Side-chain changes in a minibinder against a DjlA N-terminal domain-containing protein

The target was a co-chaperone DjlA N-terminal domain-containing protein from Rhodobacterales. Its site combined helices and loops, with hydrophobic patches among charged residues. The binder was a 90-residue minibinder built from beta strands.

Target sequence: MFEKLLARLHLADPPETPMPPADAQHALGALLVRVAKADRTYLFAEIEEIDHLLTDLYDLNPVEAAQMRAQCEKLEAAMPDTAELAHILEAGITEADKERFVRALWRVSAADGHRHESETEVVALATEALGLATERVAALRDPA

Starting binder sequence: SYRFEFSYASDDILVYIEIEDYDDGDLYVHLEVIWNGREIVVDETIDNYTMVVDNDIFLKVAKDGDYLYLWVLFYDGDDFESIDWTARRQ

The predicted pose of the binder on its target:
Amino acid sequence: MFEKLLARLHLADPPETPMPPADAQHALGALLVRVAKADRTYLFAEIEEIDHLLTDLYDLNPVEAAQMRAQCEKLEAAMPDTAELAHILEAGITEADKERFVRALWRVSAADGHRHESETEVVALATEALGLATERVAALRDPA
Amino acid sequence: SYRFEFSYASDDILVYIEIEDYDDGDLYVHLEVIWNGREIVVDETIDNYTMVVDNDIFLKVAKDGDYLYLWVLFYDGDDFESIDWTARRQ
Repeated sequence: MFEKLLARLHLADPPETPMPPADAQHALGALLVRVAKADRTYLFAEIEEIDHLLTDLYDLNPVEAAQMRAQCEKLEAAMPDTAELAHILEAGITEADKERFVRALWRVSAADGHRHESETEVVALATEALGLATERVAALRDPA
Repeated sequence: SYRFEFSYASDDILVYIEIEDYDDGDLYVHLEVIWNGREIVVDETIDNYTMVVDNDIFLKVAKDGDYLYLWVLFYDGDDFESIDWTARRQ
């Protein structure tokens, strides 16, 4: 089996996803990935929600969104400090965009139909650098 | 129809994938994997551009015009490795 699989591996290597620039778009995507991973799972439902959010936020087609998510996965792995990612995001966005991005973080946390304490903690750490009041961040999760 | 082949090899993962696109909304996927001491062969036609194997291997296809993008995740609960490819119809 193993030797037959090796015989099917042709000379073409798969392209590696490059490390993206650490800018506001990729910092948001990395934070979305981190929320999705916070309960030690990275479920397909959360992957689909991230792609949907990137499509809507940045006007991407499905291929562009999936490619951007793959880049954001590499950035997330390379930057373990959530506060640093959140600072990069904050530096590149307007006040008007802050609440929209917090809603995106909550959307990913809810994608599998369950709420997890660890995802709430990641969202709280991510939003602290944005300067939003704790009550406002909580209100964006459960609008009336 | 268009046929695509993809392969990847690392210390931990060997994977070979064939995708045949019949341009009717269906994709035929042939997947061969060696990972975590497992040897897996799957042949499946999918109509939603996604496939899940044993809850720990996830495959997604996206299409835009002439481009096909394939992304595969291997996830054991603590670590993950994802691999992606882009191909173009000629």

Each round altered the best design so far, the incumbent, and was compared with it. All structures and outcomes were computed by structure prediction, and none was measured in an assay.

Round 1 combined Y16D+F80Y. Binder Y16 lay against target L5 and R8, and binder F80 against target K37 and E73. Predicted binding was reduced, and both changes were dropped. The variant could not be placed reliably on the target. Trading an aromatic ring for a short acid beside a leucine may have been costly, but the two effects could not be separated.

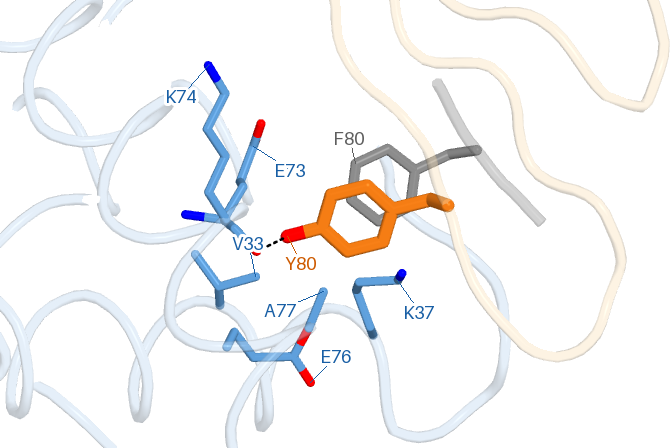
F80Y near target K37, E73 and K74, with the old side chain gray, the new one orange and target residues blue. The close-ups each come from a single predicted structure, whose polar contacts are dashed; the text follows the consensus of the predictions, so the two can differ.

Round 2 tested E39Y in strand 4, where the glutamate only grazed target F2. The change was predicted to be harmful and was discarded. No dependable arrangement of the complex emerged, and so faint an original contact did not explain why.

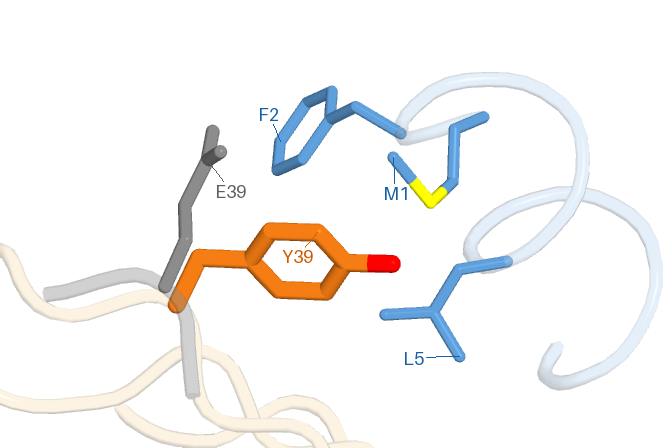
E39Y beside target M1, F2 and L5.

In round 3, E32Q neutralized a strand 3 glutamate at the margin of target L5. Predicted binding was reduced, so the glutamate stayed. The binder's placement became uncertain. Because glutamine is similar in size, the charge or hydrogen-bonding pattern may have mattered.

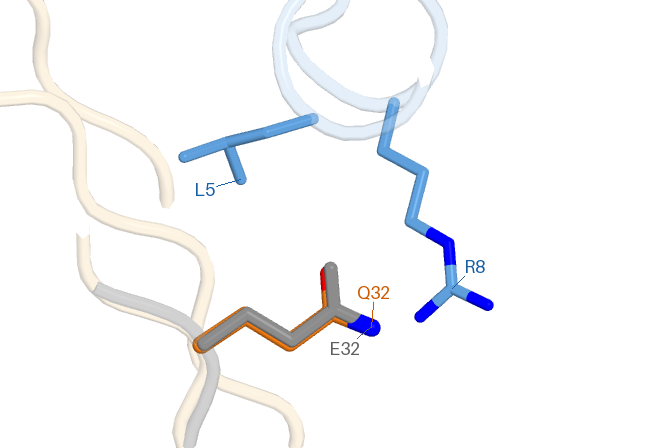
E32Q overlaid on the earlier design's pose, with target L5 and R8.

Round 4 paired V15I+E39I, at binder positions that brushed target L5 and F2, respectively. The pair was predicted to be harmful and was set aside. It gave no trustworthy model of the complex, and neither isoleucine could be singled out as the cause.

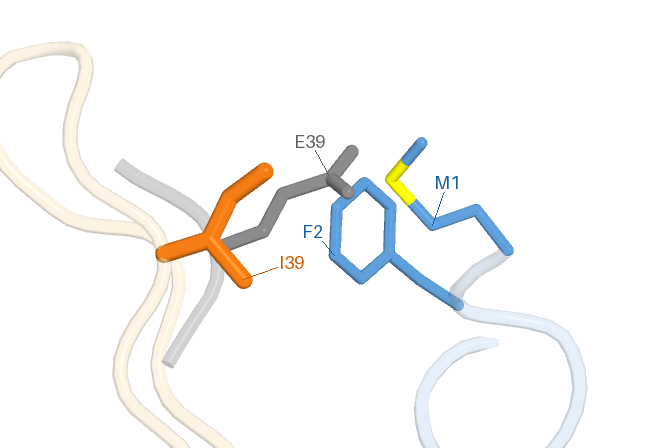
E39I next to target M1 and F2.

Round 5 introduced E39K+Y69R. Binder E39 was at the fringe of target F2, while binder Y69 rested on target V63, A66 and Q67. Predicted binding was reduced, leaving the starting design as incumbent. The binding position was again unresolved. Loss of the ring from a largely nonpolar patch was a plausible cause, although every variant lacking E39 had also fared worse.

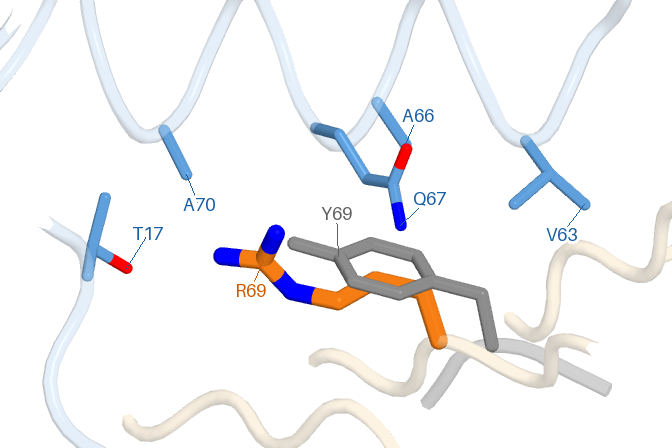
Y69R with target V63, A66, Q67 and A70.

Round 6 made D64Y in strand 6. The aspartate hydrogen-bonded to target N61 and contacted both it and V63. Predicted binding was greatly improved, and the variant became the incumbent. The tyrosine gave up the hydrogen bond but lay against the same residues. Elsewhere, binder V52 met target F44 and binder F80 met target Y42. A broad ring probably covered the valine better than a small, charged group could.

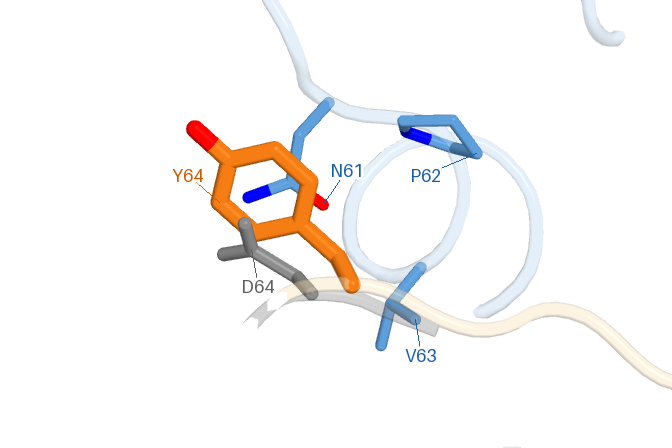
D64Y beside target N61, P62 and V63.

In round 7, D84E lengthened a strand 8 side chain that hydrogen-bonded to target T17. This was predicted to be harmful and was not kept. The glutamate preserved the bond and added packing against T17, while binder W71 reached target F44. These gains did not account for the result, though a more flexible side chain may cost more to hold in place.

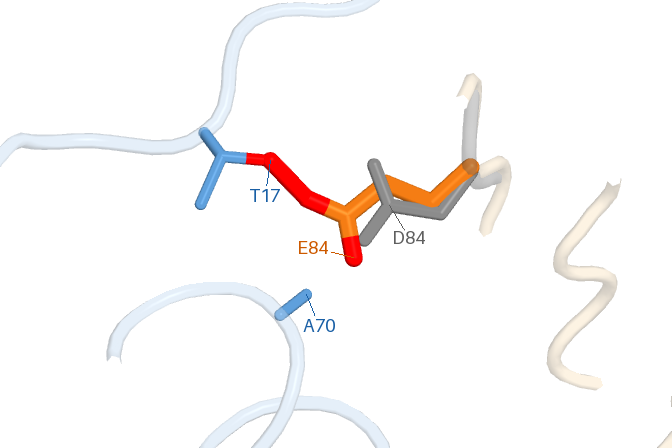
D84E near target T17 and A70.

Round 8 tested A62V, at an alanine touching target V63. Predicted binding was improved, and the valine was carried forward. It contacted both P62 and V63 of the target, and binder V41 gained contact with target M1. The branched side chain, well suited to a strand, likely filled more of the nonpolar space near binder Y64.

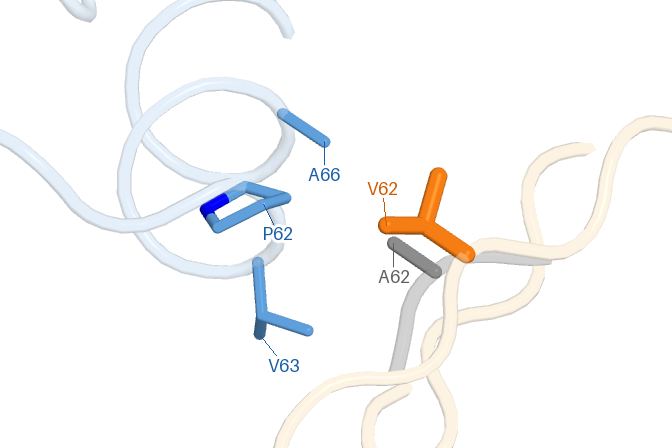
A62V with target P62, V63 and A66.

Round 9 made L73F in strand 7, where the leucine sat against target Y42. The change was predicted to be very harmful, and the leucine was retained. Phenylalanine still touched Y42, but the salt bridge from binder K60 to target E48 disappeared. The larger, rigid ring may have shifted the surrounding interface.

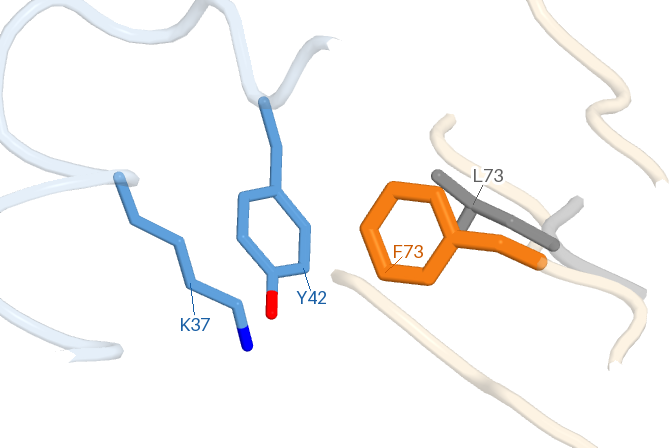
L73F beside target K37 and Y42.

In round 10, I40M replaced a binder isoleucine that scarcely reached target F2. Predicted binding was essentially unchanged, and the incumbent stood. Methionine was equally peripheral, which probably explained the tolerance. Binder R3 was no longer close to the like-charged target R8, with no evident benefit.

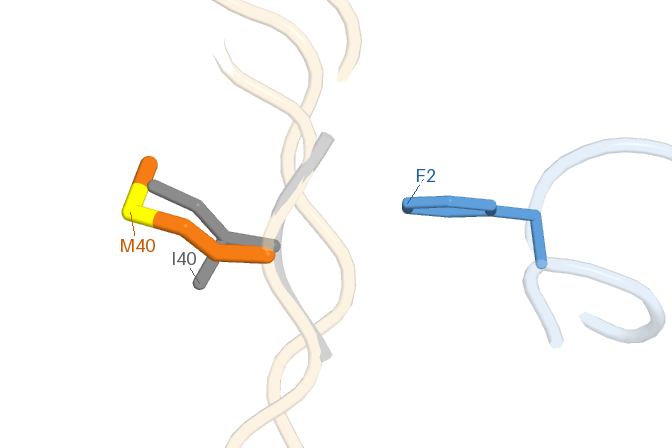
I40M near target F2.

Round 11 combined S7A+H30Y. Binder S7 made only glancing contact with target R8 and D13, as did binder H30 with target K4. Together they were predicted to be helpful, and both entered the incumbent. The alanine settled against R8 and the tyrosine against K4. Arginine and lysine have hydrocarbon stems that can accept such packing, although neither change could be credited alone.

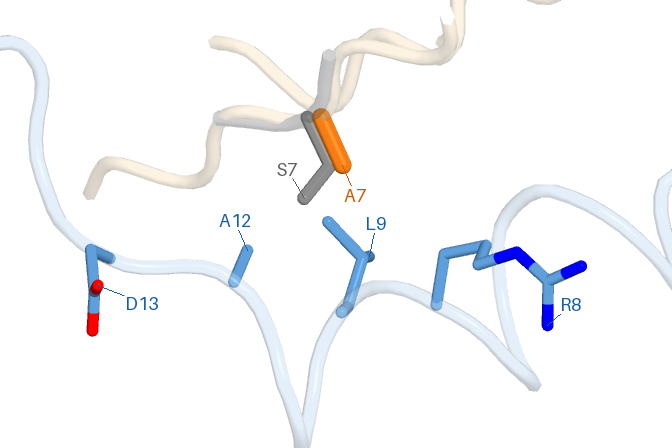
S7A among target R8, L9, A12 and D13.

Round 12 applied L73F to the new incumbent, whose leucine still contacted target Y42. Predicted binding was sharply reduced, and the change was rejected. Phenylalanine kept that contact, but binder W71 lost its own with Y42, and binder L14 left target L9. Binder A7 exchanged target R8 for A12, binder E32 met target K4, and binder K60 paired with target D51. The extra bulk again appeared to disturb the wider fit.

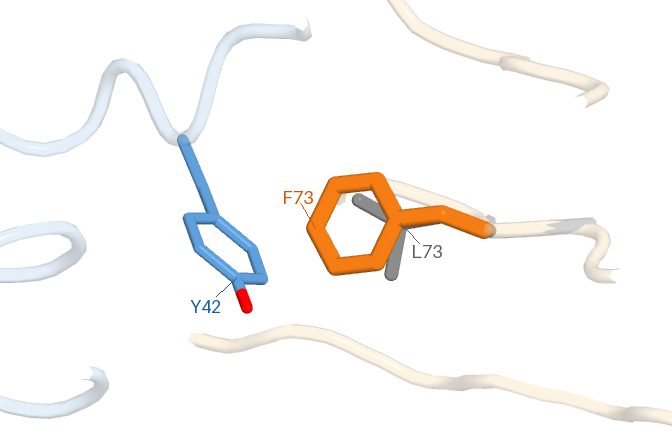
L73F against target Y42.

Round 13 tested Y8V in strand 1, where the tyrosine only skimmed target L9. It was predicted to be harmful, so the tyrosine remained. Valine contacted target P14, and binder K60 formed a salt bridge with target D51. The contacts offered no clear reason for the decline.

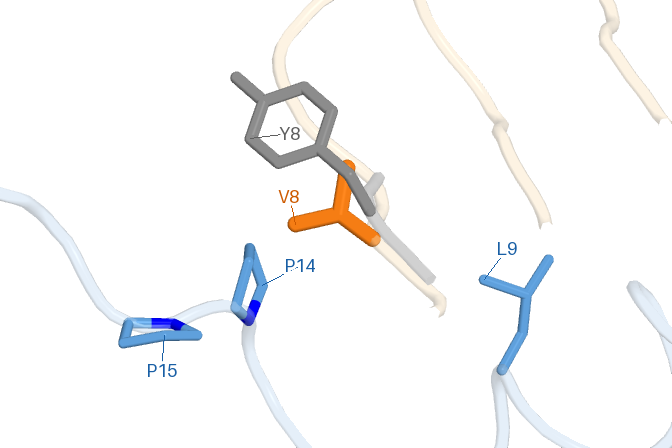
Y8V with target L9, P14 and P15.

Round 14 joined L14E+L73F. Binder L14 was nestled against target L5 and L9, and binder L73 against target Y42. Predicted binding was greatly reduced, and neither change was adopted. The model found no convincing placement. A carboxylate between leucines would be expected to be unfavorable, but L73F alone had already caused a large predicted loss.

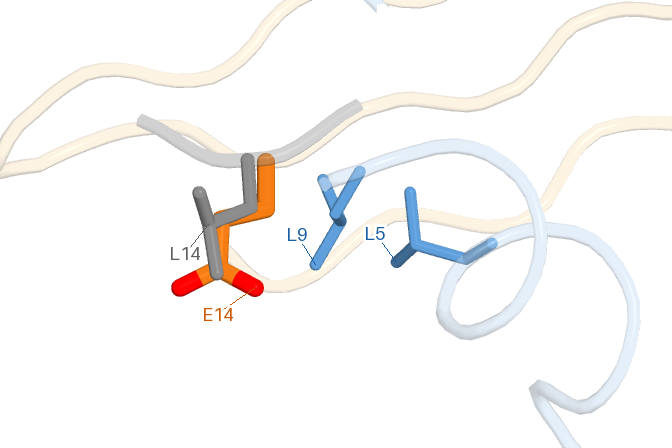
L14E beside target L5 and L9.

In round 15, A9Q+V62A altered a binder alanine resting on target L9 and reverted the valine that touched target P62 and V63. The combination was predicted to be strongly harmful and was dropped. The glutamine only grazed target L9 and A12, while the restored alanine kept both of the valine's partners. Binder W71 and Y75 lost target Y42, and binder D78 lost its salt bridge to target R40. Binder K60 paired with target D51 but approached the like-charged R69. The reversion probably contributed, given round 8, and the share due to A9Q was unknown.

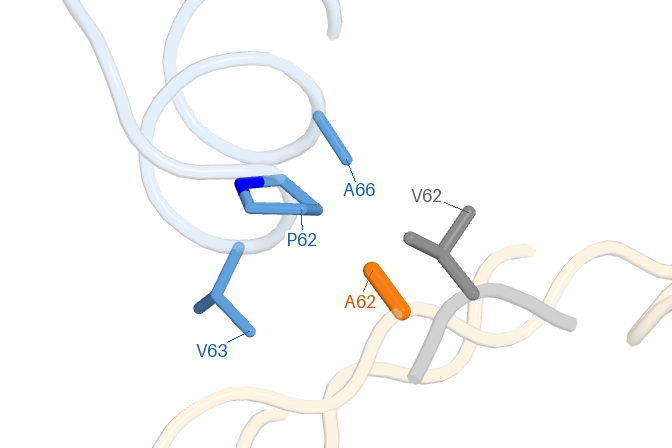
V62A near target P62, V63 and A66.

Round 16 made Y16E, at a strand 2 tyrosine spanning target K4, L5 and R8. Predicted binding was reduced, and the incumbent was kept. Glutamate touched only L5 and formed no salt bridge with either basic residue. Binder L14 lost target L5, binder Y30 lost target K4, and binder E32 lost its hydrogen bond to the L5 backbone. The ring's broad surface seemed to matter more than complementary charge, consistent with Y16D in round 1.

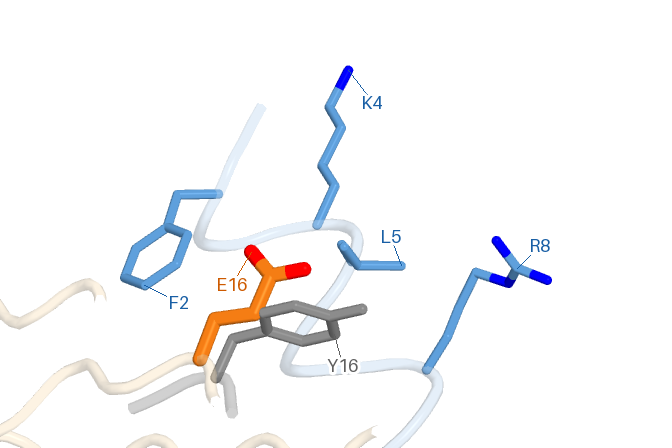
Y16E with target F2, K4, L5 and R8.

Round 17 tested Y69I. The binder tyrosine covered target V63, A66 and Q67 and hydrogen-bonded to the backbone of A66. The change was predicted to be severely harmful and was discarded. No reliable complex was obtained. Like arginine in round 5, isoleucine lacks the ring and hydroxyl, suggesting that hydrophobicity alone was insufficient here.

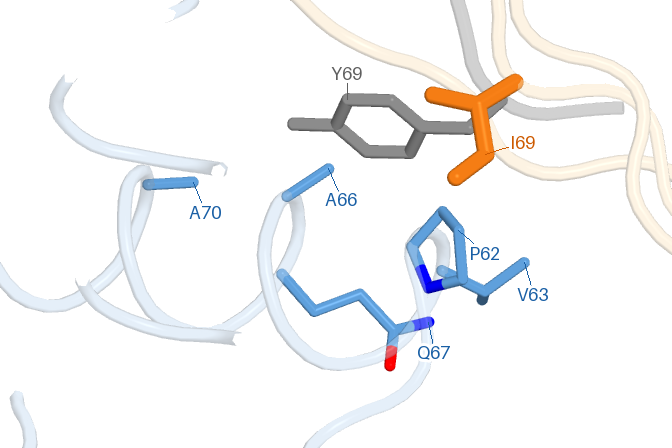
Y69I beside target V63, A66, Q67 and A70.

In round 18, E5N replaced a strand 1 glutamate that lay along target R8 and formed a salt bridge with it. This was predicted to be harmless, but it did not displace the incumbent. Asparagine only brushed target L11, A12 and D13. Binder L14 lost target L9, and binder Y16 and E18 lost target K4. New contacts from binder K60 to target F44 and binder W85 to target P15 may have compensated.

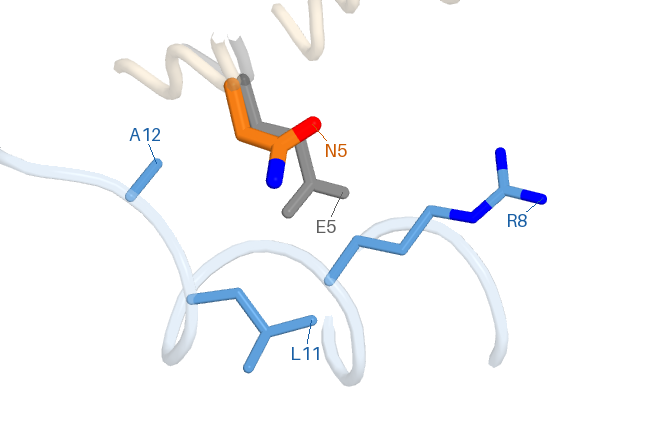
E5N near target R8, L11 and A12.

Round 19 made E18V in strand 2, where the glutamate formed a salt bridge with target K4. Predicted binding was greatly reduced, and the glutamate was retained. Valine had no persistent target contact. Binder Y16 lost target K4, binder L14 lost target L9, and binder A7 moved from target R8 to L9. The missing charge pair probably contributed, but round 18 had tolerated loss of the same bridge, so it was unlikely to be the whole explanation.

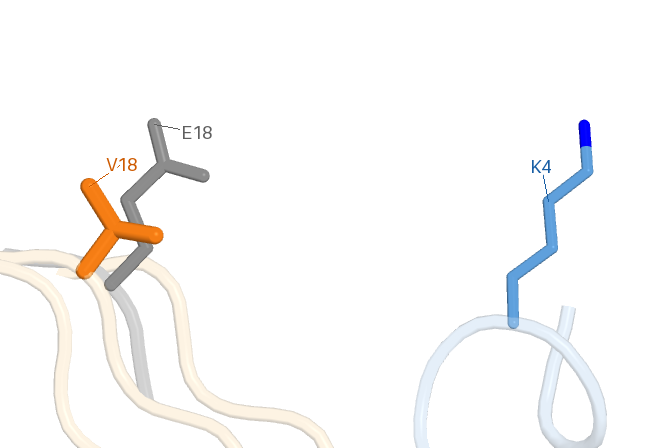
E18V beside target K4.

The best design overall was the incumbent from round 11, carrying S7A+H30Y+A62V+D64Y. Its interface was modelled with confidence, and its predicted binding was greatly improved over the start.

Final binder sequence: SYRFEFAYASDDILVYIEIEDYDDGDLYVYLEVIWNGREIVVDETIDNYTMVVDNDIFLKVVKYGDYLYLWVLFYDGDDFESIDWTARRQ

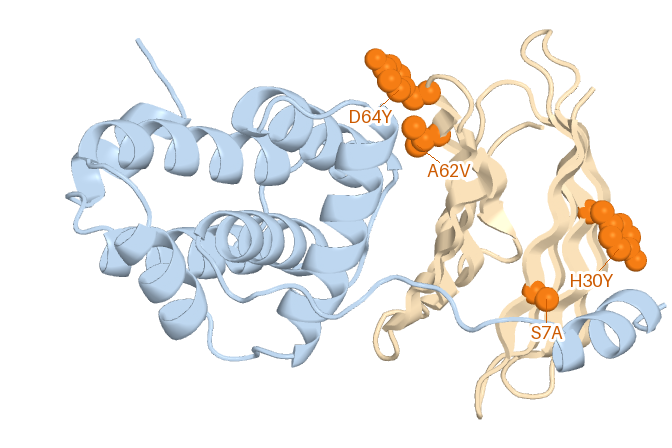
The final complex, with the target pale blue, the binder pale orange and side chains that differ from the start as orange spheres.

The predictions favored aromatic and nonpolar coverage of the target surface from N61 to Q67, with tyrosine at binder 64 and 69 and valine at 62. At the target's N-terminal helix, they favored tyrosine at binder 16, glutamate at 18 and, as a pair, alanine at 7 and tyrosine at 30. Leucine at binder 14 covered target L5 and L9, though it was never changed alone. Against target Y42 they favored leucine at binder 73, and against target T17 the short aspartate at 84. Binder E32, E39 and Y8 were best left in place despite light contacts when tested, whereas positions 5 and 40 tolerated the changes tried.

The predictions argued against phenylalanine at binder 73, an acid at 16, valine at 18 and removal of the tyrosine at 69. They favored preserving the broad fit across these patches, since an added contact or salt bridge did not by itself mean better predicted binding.